Recognition of a helical surface on PyrR by a minibinder

A protein surface that mixes hydrocarbon with charged and amide groups poses a double problem: a partner must cover the nonpolar parts while leaving the polar ones hydrogen-bonded or in water. The site considered here, on the bacterial bifunctional protein PyrR, is of this kind. Its helices present isoleucine and methionine among lysine, arginine, glutamine and glutamate.

Target sequence: MKQSILLDGPKFQITLKRLSQQLIENHGDFSNAVIIGIQPRGTYLAERLVQEIKEMTGVQVPLGILDITFYRDDFRMKGASPLAANSTVIDFIIEGKNVILVDDVLWTGRTIRSAMDAIQAFGRANRIELMVLVDRRFSRQIPIQPDYIGIQVDSIDSQKVIVSWKEVDDNDSIVLITEKK

Starting binder, 65 residues: MSERERRKARKRRVIRKGKASARRLMREYAEAVRRGVVTFEEGREAIEDLERIIARLNRREEALQ

Backbone model:
Amino acid sequence: MKQSILLDGPKFQITLKRLSQQLIENHGDFSNAVIIGIQPRGTYLAERLVQEIKEMTGVQVPLGILDITFYRDDFRMKGASPLAANSTVIDFIIEGKNVILVDDVLWTGRTIRSAMDAIQAFGRANRIELMVLVDRRFSRQIPIQPDYIGIQVDSIDSQKVIVSWKEVDDNDSIVLITEKK
Amino acid sequence: MSERERRKARKRRVIRKGKASARRLMREYAEAVRRGVVTFEEGREAIEDLERIIARLNRREEALQ
Repeated sequence: MKQSILLDGPKFQITLKRLSQQLIENHGDFSNAVIIGIQPRGTYLAERLVQEIKEMTGVQVPLGILDITFYRDDFRMKGASPLAANSTVIDFIIEGKNVILVDDVLWTGRTIRSAMDAIQAFGRANRIELMVLVDRRFSRQIPIQPDYIGIQVDSIDSQKVIVSWKEVDDNDSIVLITEKK
Repeated sequence: MSERERRKARKRRVIRKGKASARRLMREYAEAVRRGVVTFEEGREAIEDLERIIARLNRREEALQ
């Protein structure tokens, strides 16, 4: 097993600031925008973005947390307990909003499709944008493209991309792991 | 002041803060290049992007006049 650090330390931090600045460019005062993080790990990016935008502009962007367990196309209760599902927390109206959907790694696109289905239960968004920290651009199984990208990674299916967050791990980093056959 | 004028004032304030933030980030990228945190090319591209962001924010601010 071999590890390559793709991003860490100061470079990780400045990348988050760049992503936040891109949102500010496109949304201005965020008067009709909300950020929704996909559980479990997209929530850390979403929380960081909301905090960064607040620090940069003084604007508090509404933040939602979305569980997609029941919308996965591979959803089967395979020995799963009720504990396999996470909580959705969306305390605002989705109808007519510009939704900024956030996840840490975009791989096949199936997580994002599930998230779009889950959002529809809350209302018809005016627009859904996609932000990811990592785009594994050659691994798509459905036609999903992000609007905002932290870094692009050219990887093969035998490799894994792992994002670490200080909130739940020891550091902020992005690591590429190559597993042997 | 009317509600419309108050909304425009808030939008201007947010735009000004967004421009100040973009200028701060340009300085951070310049320092990151000096420290070897990012390559010269990465820093150059980021600063050019931030200049375009500032130009776009200037246009939004003008539209509020």

Every structure and effect described here is a model's prediction, not a measurement. The binder meets the site with two helices and their connecting loop. Mutations always refer to the binder, and each mutant is compared with the reference, the best design so far, which is initially the starting binder.

1. Lys17Arg + Glu48Met. Binder Lys17, in helix 1, rests against target Thr57, while binder Glu48, in helix 2, has no persistent partner on the target. The mutant ranks far worse and is dropped. The model cannot place it reliably, so the effects of the broader cation and the new hydrophobic side chain remain unresolved.

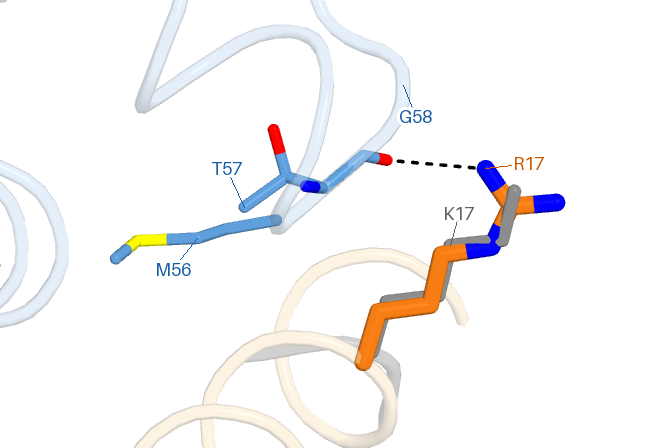
Lys17Arg near target Met56, Thr57 and Gly58, with the old side chain gray, the new one orange and target residues blue. Only one of the repeated predictions is pictured each time, with dashes for its possible hydrogen bonds; the discussion ignores those that don't recur across predictions.

2. Leu25Asp. This helix 1 leucine lies against target Ile14 and Lys17. The calculation strongly disfavors the mutant, and the reference stands. No dependable complex emerges, probably because a short carboxylate covers little hydrocarbon and is costly to remove from water.

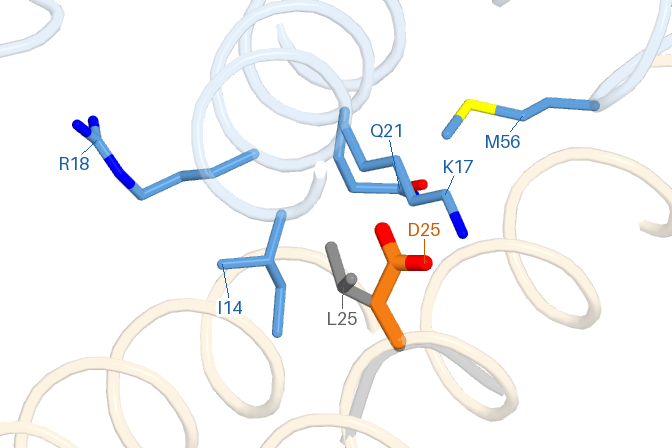
Leu25Asp laid onto the reference pose, near target Ile14, Lys17, Arg18, Gln21 and Met56.

3. Ala22Ile. The alanine's methyl group, on helix 1, meets target Gln21. The mutant is predicted to bind much more weakly, so alanine stays. The binding geometry becomes uncertain; there may be too little room for a larger, branched side chain.

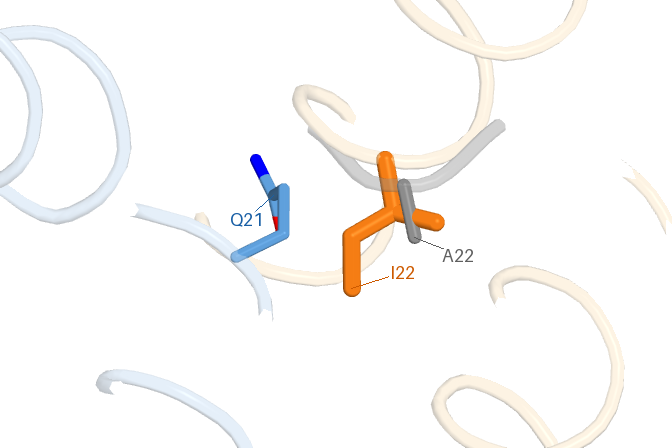
Ala22Ile beside target Gln21.

4. Leu25Gln. A neutral amide replaces the leucine that touches target Ile14 and Lys17. This mutant underperforms badly in silico and is set aside. Like the aspartate mutant, it lacks a well-defined placement, which suggests that loss of hydrophobic character matters even without a negative charge.

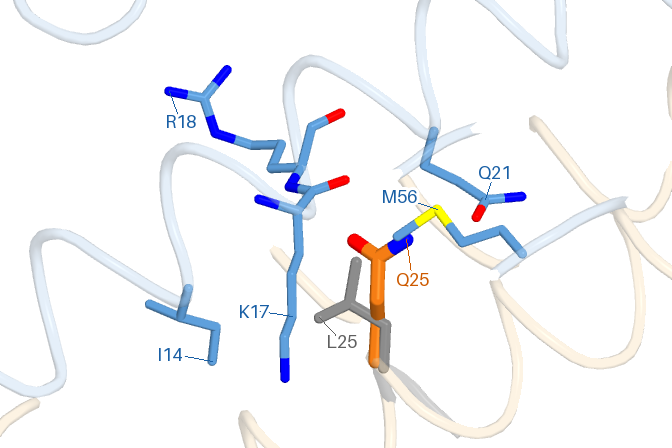
Leu25Gln superimposed on the reference pose, with target Ile14, Lys17, Arg18, Gln21 and Met56.

5. Tyr29Leu. The tyrosine, in helix 1, leans on target Ile14. By the model, the mutant is far less likely to bind, and tyrosine is retained. New contacts cannot be assigned, but leucine plausibly lacks the reach and flat surface of the ring.

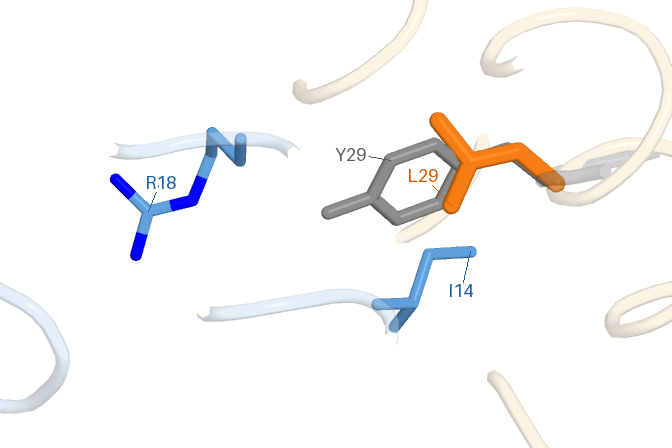
Tyr29Leu laid onto the reference pose, beside target Ile14 and Arg18.

6. Leu25Arg. The leucine against target Ile14 and Lys17 becomes a long cation. The mutant ranks far below the reference and is discarded. The model finds no convincing arrangement. As with the other polar replacements, lost nonpolar packing is the likely cause, perhaps compounded here by repulsion from target Lys17 and Arg18.

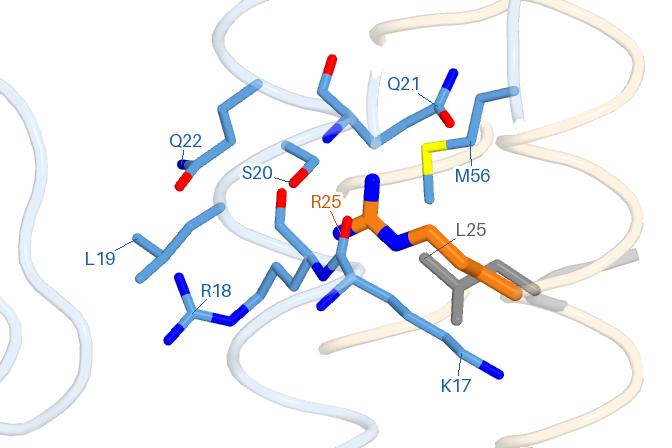
Leu25Arg superimposed on the reference pose, with target residues including Lys17, Arg18, Gln21 and Met56.

7. Arg56Met. In helix 2, the arginine lies along target Glu25 and forms a salt bridge with it. Predicted binding is much weaker, and arginine remains. The complex is too uncertain to inspect, although methionine, being neutral, cannot replace the ion pair, and this may account for the loss.

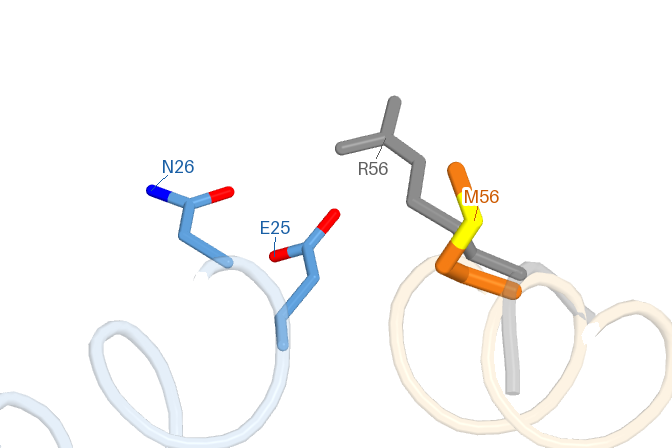
Arg56Met near target Glu25 and Asn26.

8. Ser21Thr + Ala32Leu. Both sit in helix 1, where the serine hydrogen-bonds to target Gln21 and touches target Met56, and the alanine grazes target Ile14. The pair is strongly disfavored by the calculation and is not kept. No trustworthy pose results. Both mutations add bulk, and either might crowd the interface.

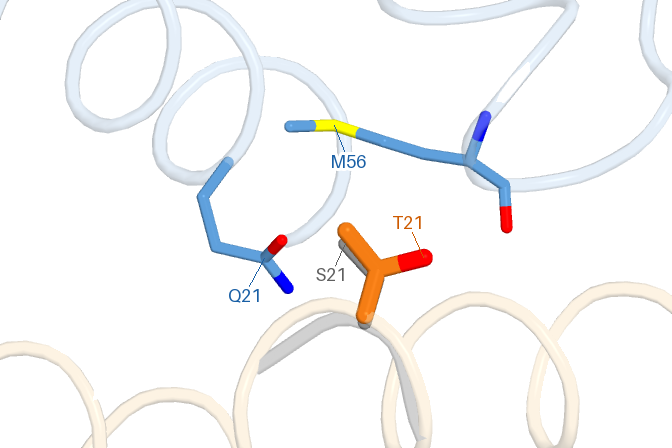
Ser21Thr laid onto the reference pose, with target Gln21 and Met56.

9. Glu28Trp + Val37Asp. The helix 1 glutamate lies against target Lys17 in a salt bridge, and the loop valine contacts target Pro10 and Lys11. The mutant falls far short in silico, leaving the reference unchanged. Its position on the target is unresolved. An ion pair and a nonpolar contact are given up together, so neither can be singled out.

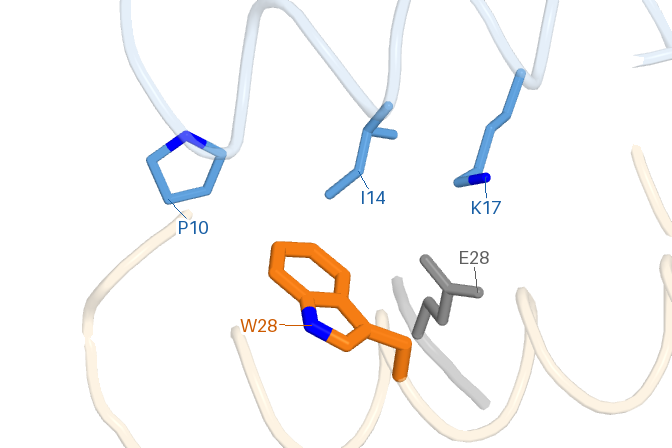
Glu28Trp near target Pro10, Ile14 and Lys17.

10. Ile53Leu. This helix 2 isoleucine fits against target Gln21 and Glu25. Its isomer ranks far worse and is rejected. The model offers no reliable contacts. Since size and hydrophobicity hardly change, the position of the branch probably matters.

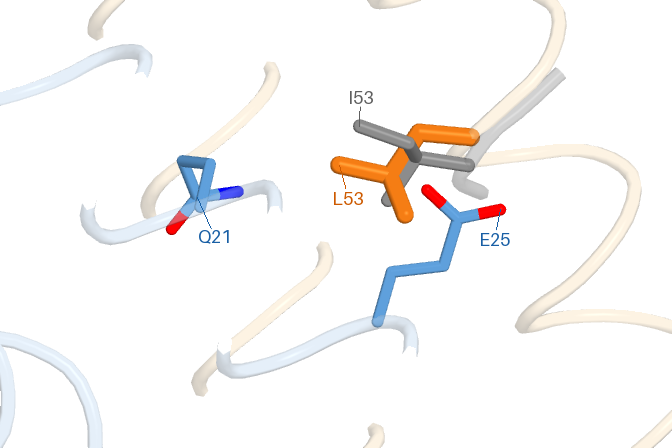
Ile53Leu beside target Gln21 and Glu25.

11. Asp49Glu. The aspartate, in helix 2, makes no consistent contact with the target. The mutant outperforms the reference in silico and takes its place. Glutamate has no steady partner either, and binder Ile53 loses its contact with target Gln21, so the contacts do not explain the gain. Glutamate's greater helix propensity is one possibility.

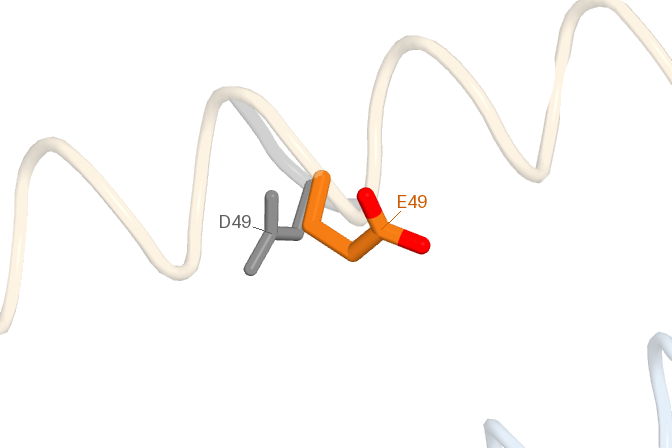
Asp49Glu, with no target residue close enough to be drawn.

12. Arg24Lys + Tyr29Phe. In helix 1, the arginine only brushes target Met56, while the tyrosine rests on target Ile14. The mutant is predicted to bind far more weakly, and neither mutation is carried forward. Lysine makes no lasting contact, and phenylalanine still meets target Ile14. Elsewhere, binder Ala22 parts from target Gln21, and binder Val37 from target Lys11. The tyrosine hydroxyl may matter, but its removal is not tested alone.

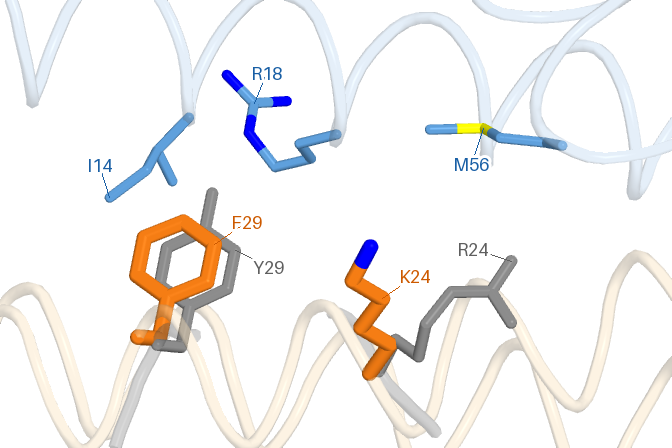
Tyr29Phe and Arg24Lys, with target Ile14, Arg18 and Met56.

13. Lys11Arg + Lys17Tyr. In helix 1 of the current reference, binder Lys11 just reaches target Asp29, and binder Lys17 contacts target Thr57. The mutant ranks worse, so both lysines stay. The new side chains keep the same partners, while binder Val14 trades target Val59 for target Gly28. This hints at a less favorable seating of the helix, which could arise from either mutation.

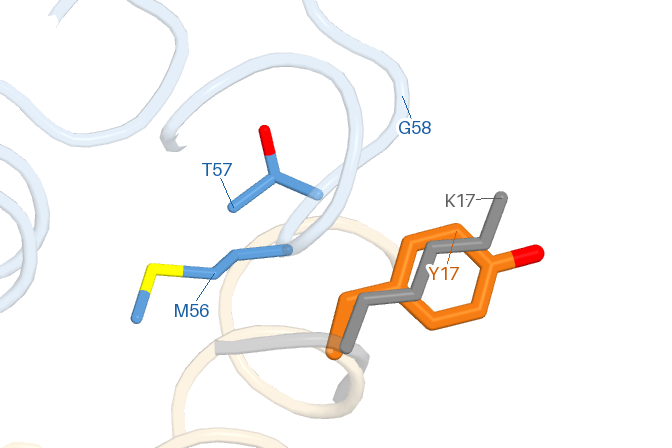
Lys17Tyr near target Met56, Thr57 and Gly58.

14. Arg60Trp. Late in helix 2, the arginine forms a salt bridge with target Glu25 and a hydrogen bond to its backbone. The calculation heavily disfavors the mutant, which is dropped. Tryptophan only skims that glutamate. Binder Glu49 now touches and hydrogen-bonds to target Gln22, and target Gln21 regains binder Ile53 but loses binder Ala22. The bulky ring may be hard to accommodate, though the contacts do not establish this.

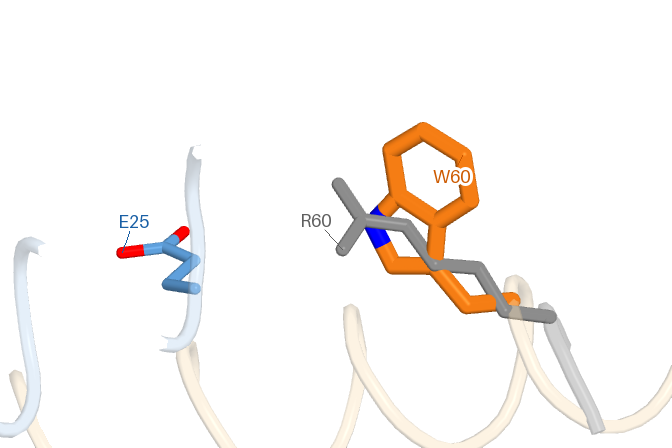
Arg60Trp beside target Glu25.

15. Arg60Val. The same arginine, paired with the side chain and backbone of target Glu25, gives way to a small branched residue. This mutant is predicted to bind much more tightly and becomes the reference. Valine has no steady target contact, but binder Ile15 now meets target Gly28, and binder Glu49 touches and hydrogen-bonds to target Gln22. The arginine's bonds thus appear dispensable, and a compact residue may let the helices settle better. The link to target Gln22 cannot be the whole explanation, because the tryptophan mutant has it too.

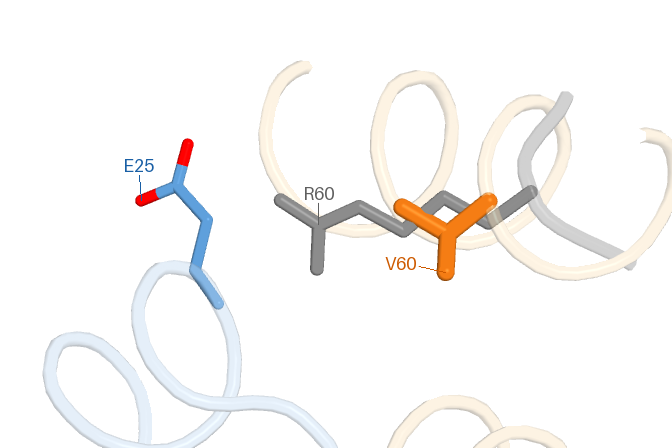
Arg60Val beside target Glu25.

16. Tyr29Leu + Ile53His. The helix 1 tyrosine now lies against target Ile14 and Arg18, and the helix 2 isoleucine against target Gln21 and Glu25. By the model, binding is far less likely, and the reference holds. No credible complex is obtained. The result agrees with the earlier loss from Tyr29Leu alone and says little about histidine itself.

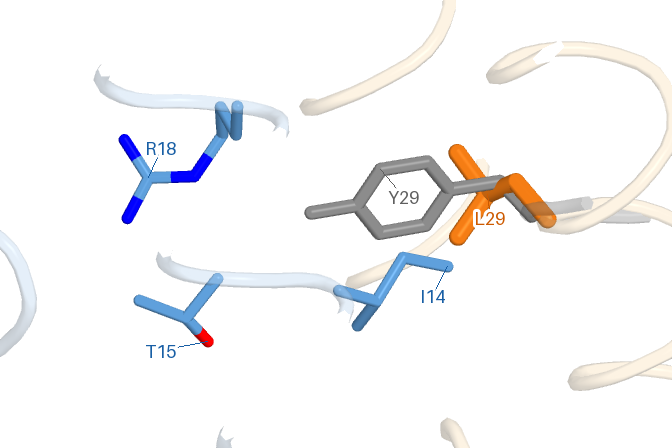
Tyr29Leu laid onto the reference pose, with target Ile14, Thr15 and Arg18.

17. Ile15Leu + Ser21Ala. In helix 1, the isoleucine contacts target Gly28, while the serine hydrogen-bonds to target Gln21 and touches target Met56. The calculation favors the mutant, and both mutations are kept. Leucine still meets target Gly28, and alanine retains target Met56 while giving up the hydrogen bond. Binder Tyr29 gains a hydrogen bond to the backbone of target Ile14, and binder Leu57 reaches target Ile24. Both new residues suit a helix better than those they replace and may improve the fit, but their contributions cannot be separated.

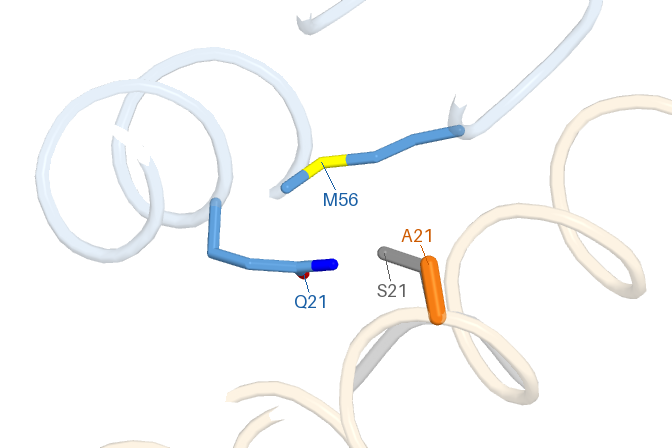
Ser21Ala with target Gln21 and Met56.

The best design overall carries Ile15Leu + Ser21Ala + Asp49Glu + Arg60Val. It ranks far better than the starting binder, and its interface is predicted with confidence.

Final sequence: MSERERRKARKRRVLRKGKAAARRLMREYAEAVRRGVVTFEEGREAIEELERIIARLNRVEEALQ

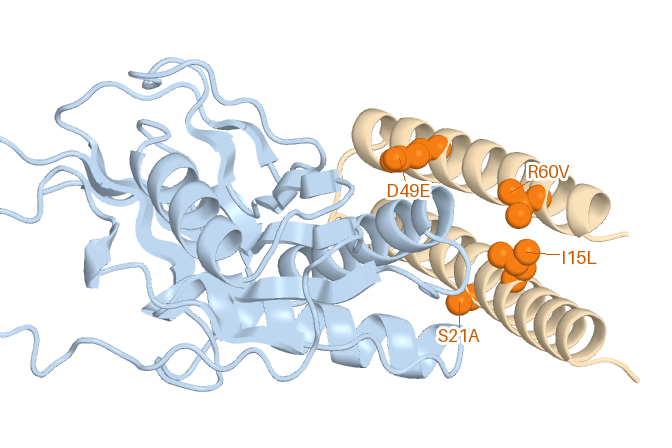
The whole final complex, with the target pale blue, the binder pale orange and side chains that differ from the start as orange spheres.

Against this target, the predictions favor closely fitted nonpolar side chains bordered by complementary charges. The clearest preferences are for binder Leu25, which in the final complex lies against target Lys17 and Arg18; binder Tyr29, which offers target Ile14 both a ring and a hydrogen bond; and the beta-branched binder Ile53, against target Gln21, Gln22 and Glu25. Small residues appear to suit binder positions 21 and 22. Binder Val14, Leu15, Val37, Val38, Leu50 and Leu57 extend the modelled packing, although none is tested alone.

Among polar interactions, the pairing of binder Arg56 with target Glu25 has the most direct support. The favored design also keeps salt bridges from binder Glu28 to target Lys17 and from binder Glu42 to target Lys11, along with a hydrogen bond from the backbone of binder Gly18 to target Gln21. Glutamate is preferred to aspartate at binder position 49, near target Gln22, and compact valine to arginine or tryptophan at position 60.

The predictions argue against polar residues at binder position 25, leucine at 29 or 53, added bulk at 22, and removal of the charge at 56. They also caution against preserving every polar contact, since the favored design does without those first made by binder Ser21 and Arg60.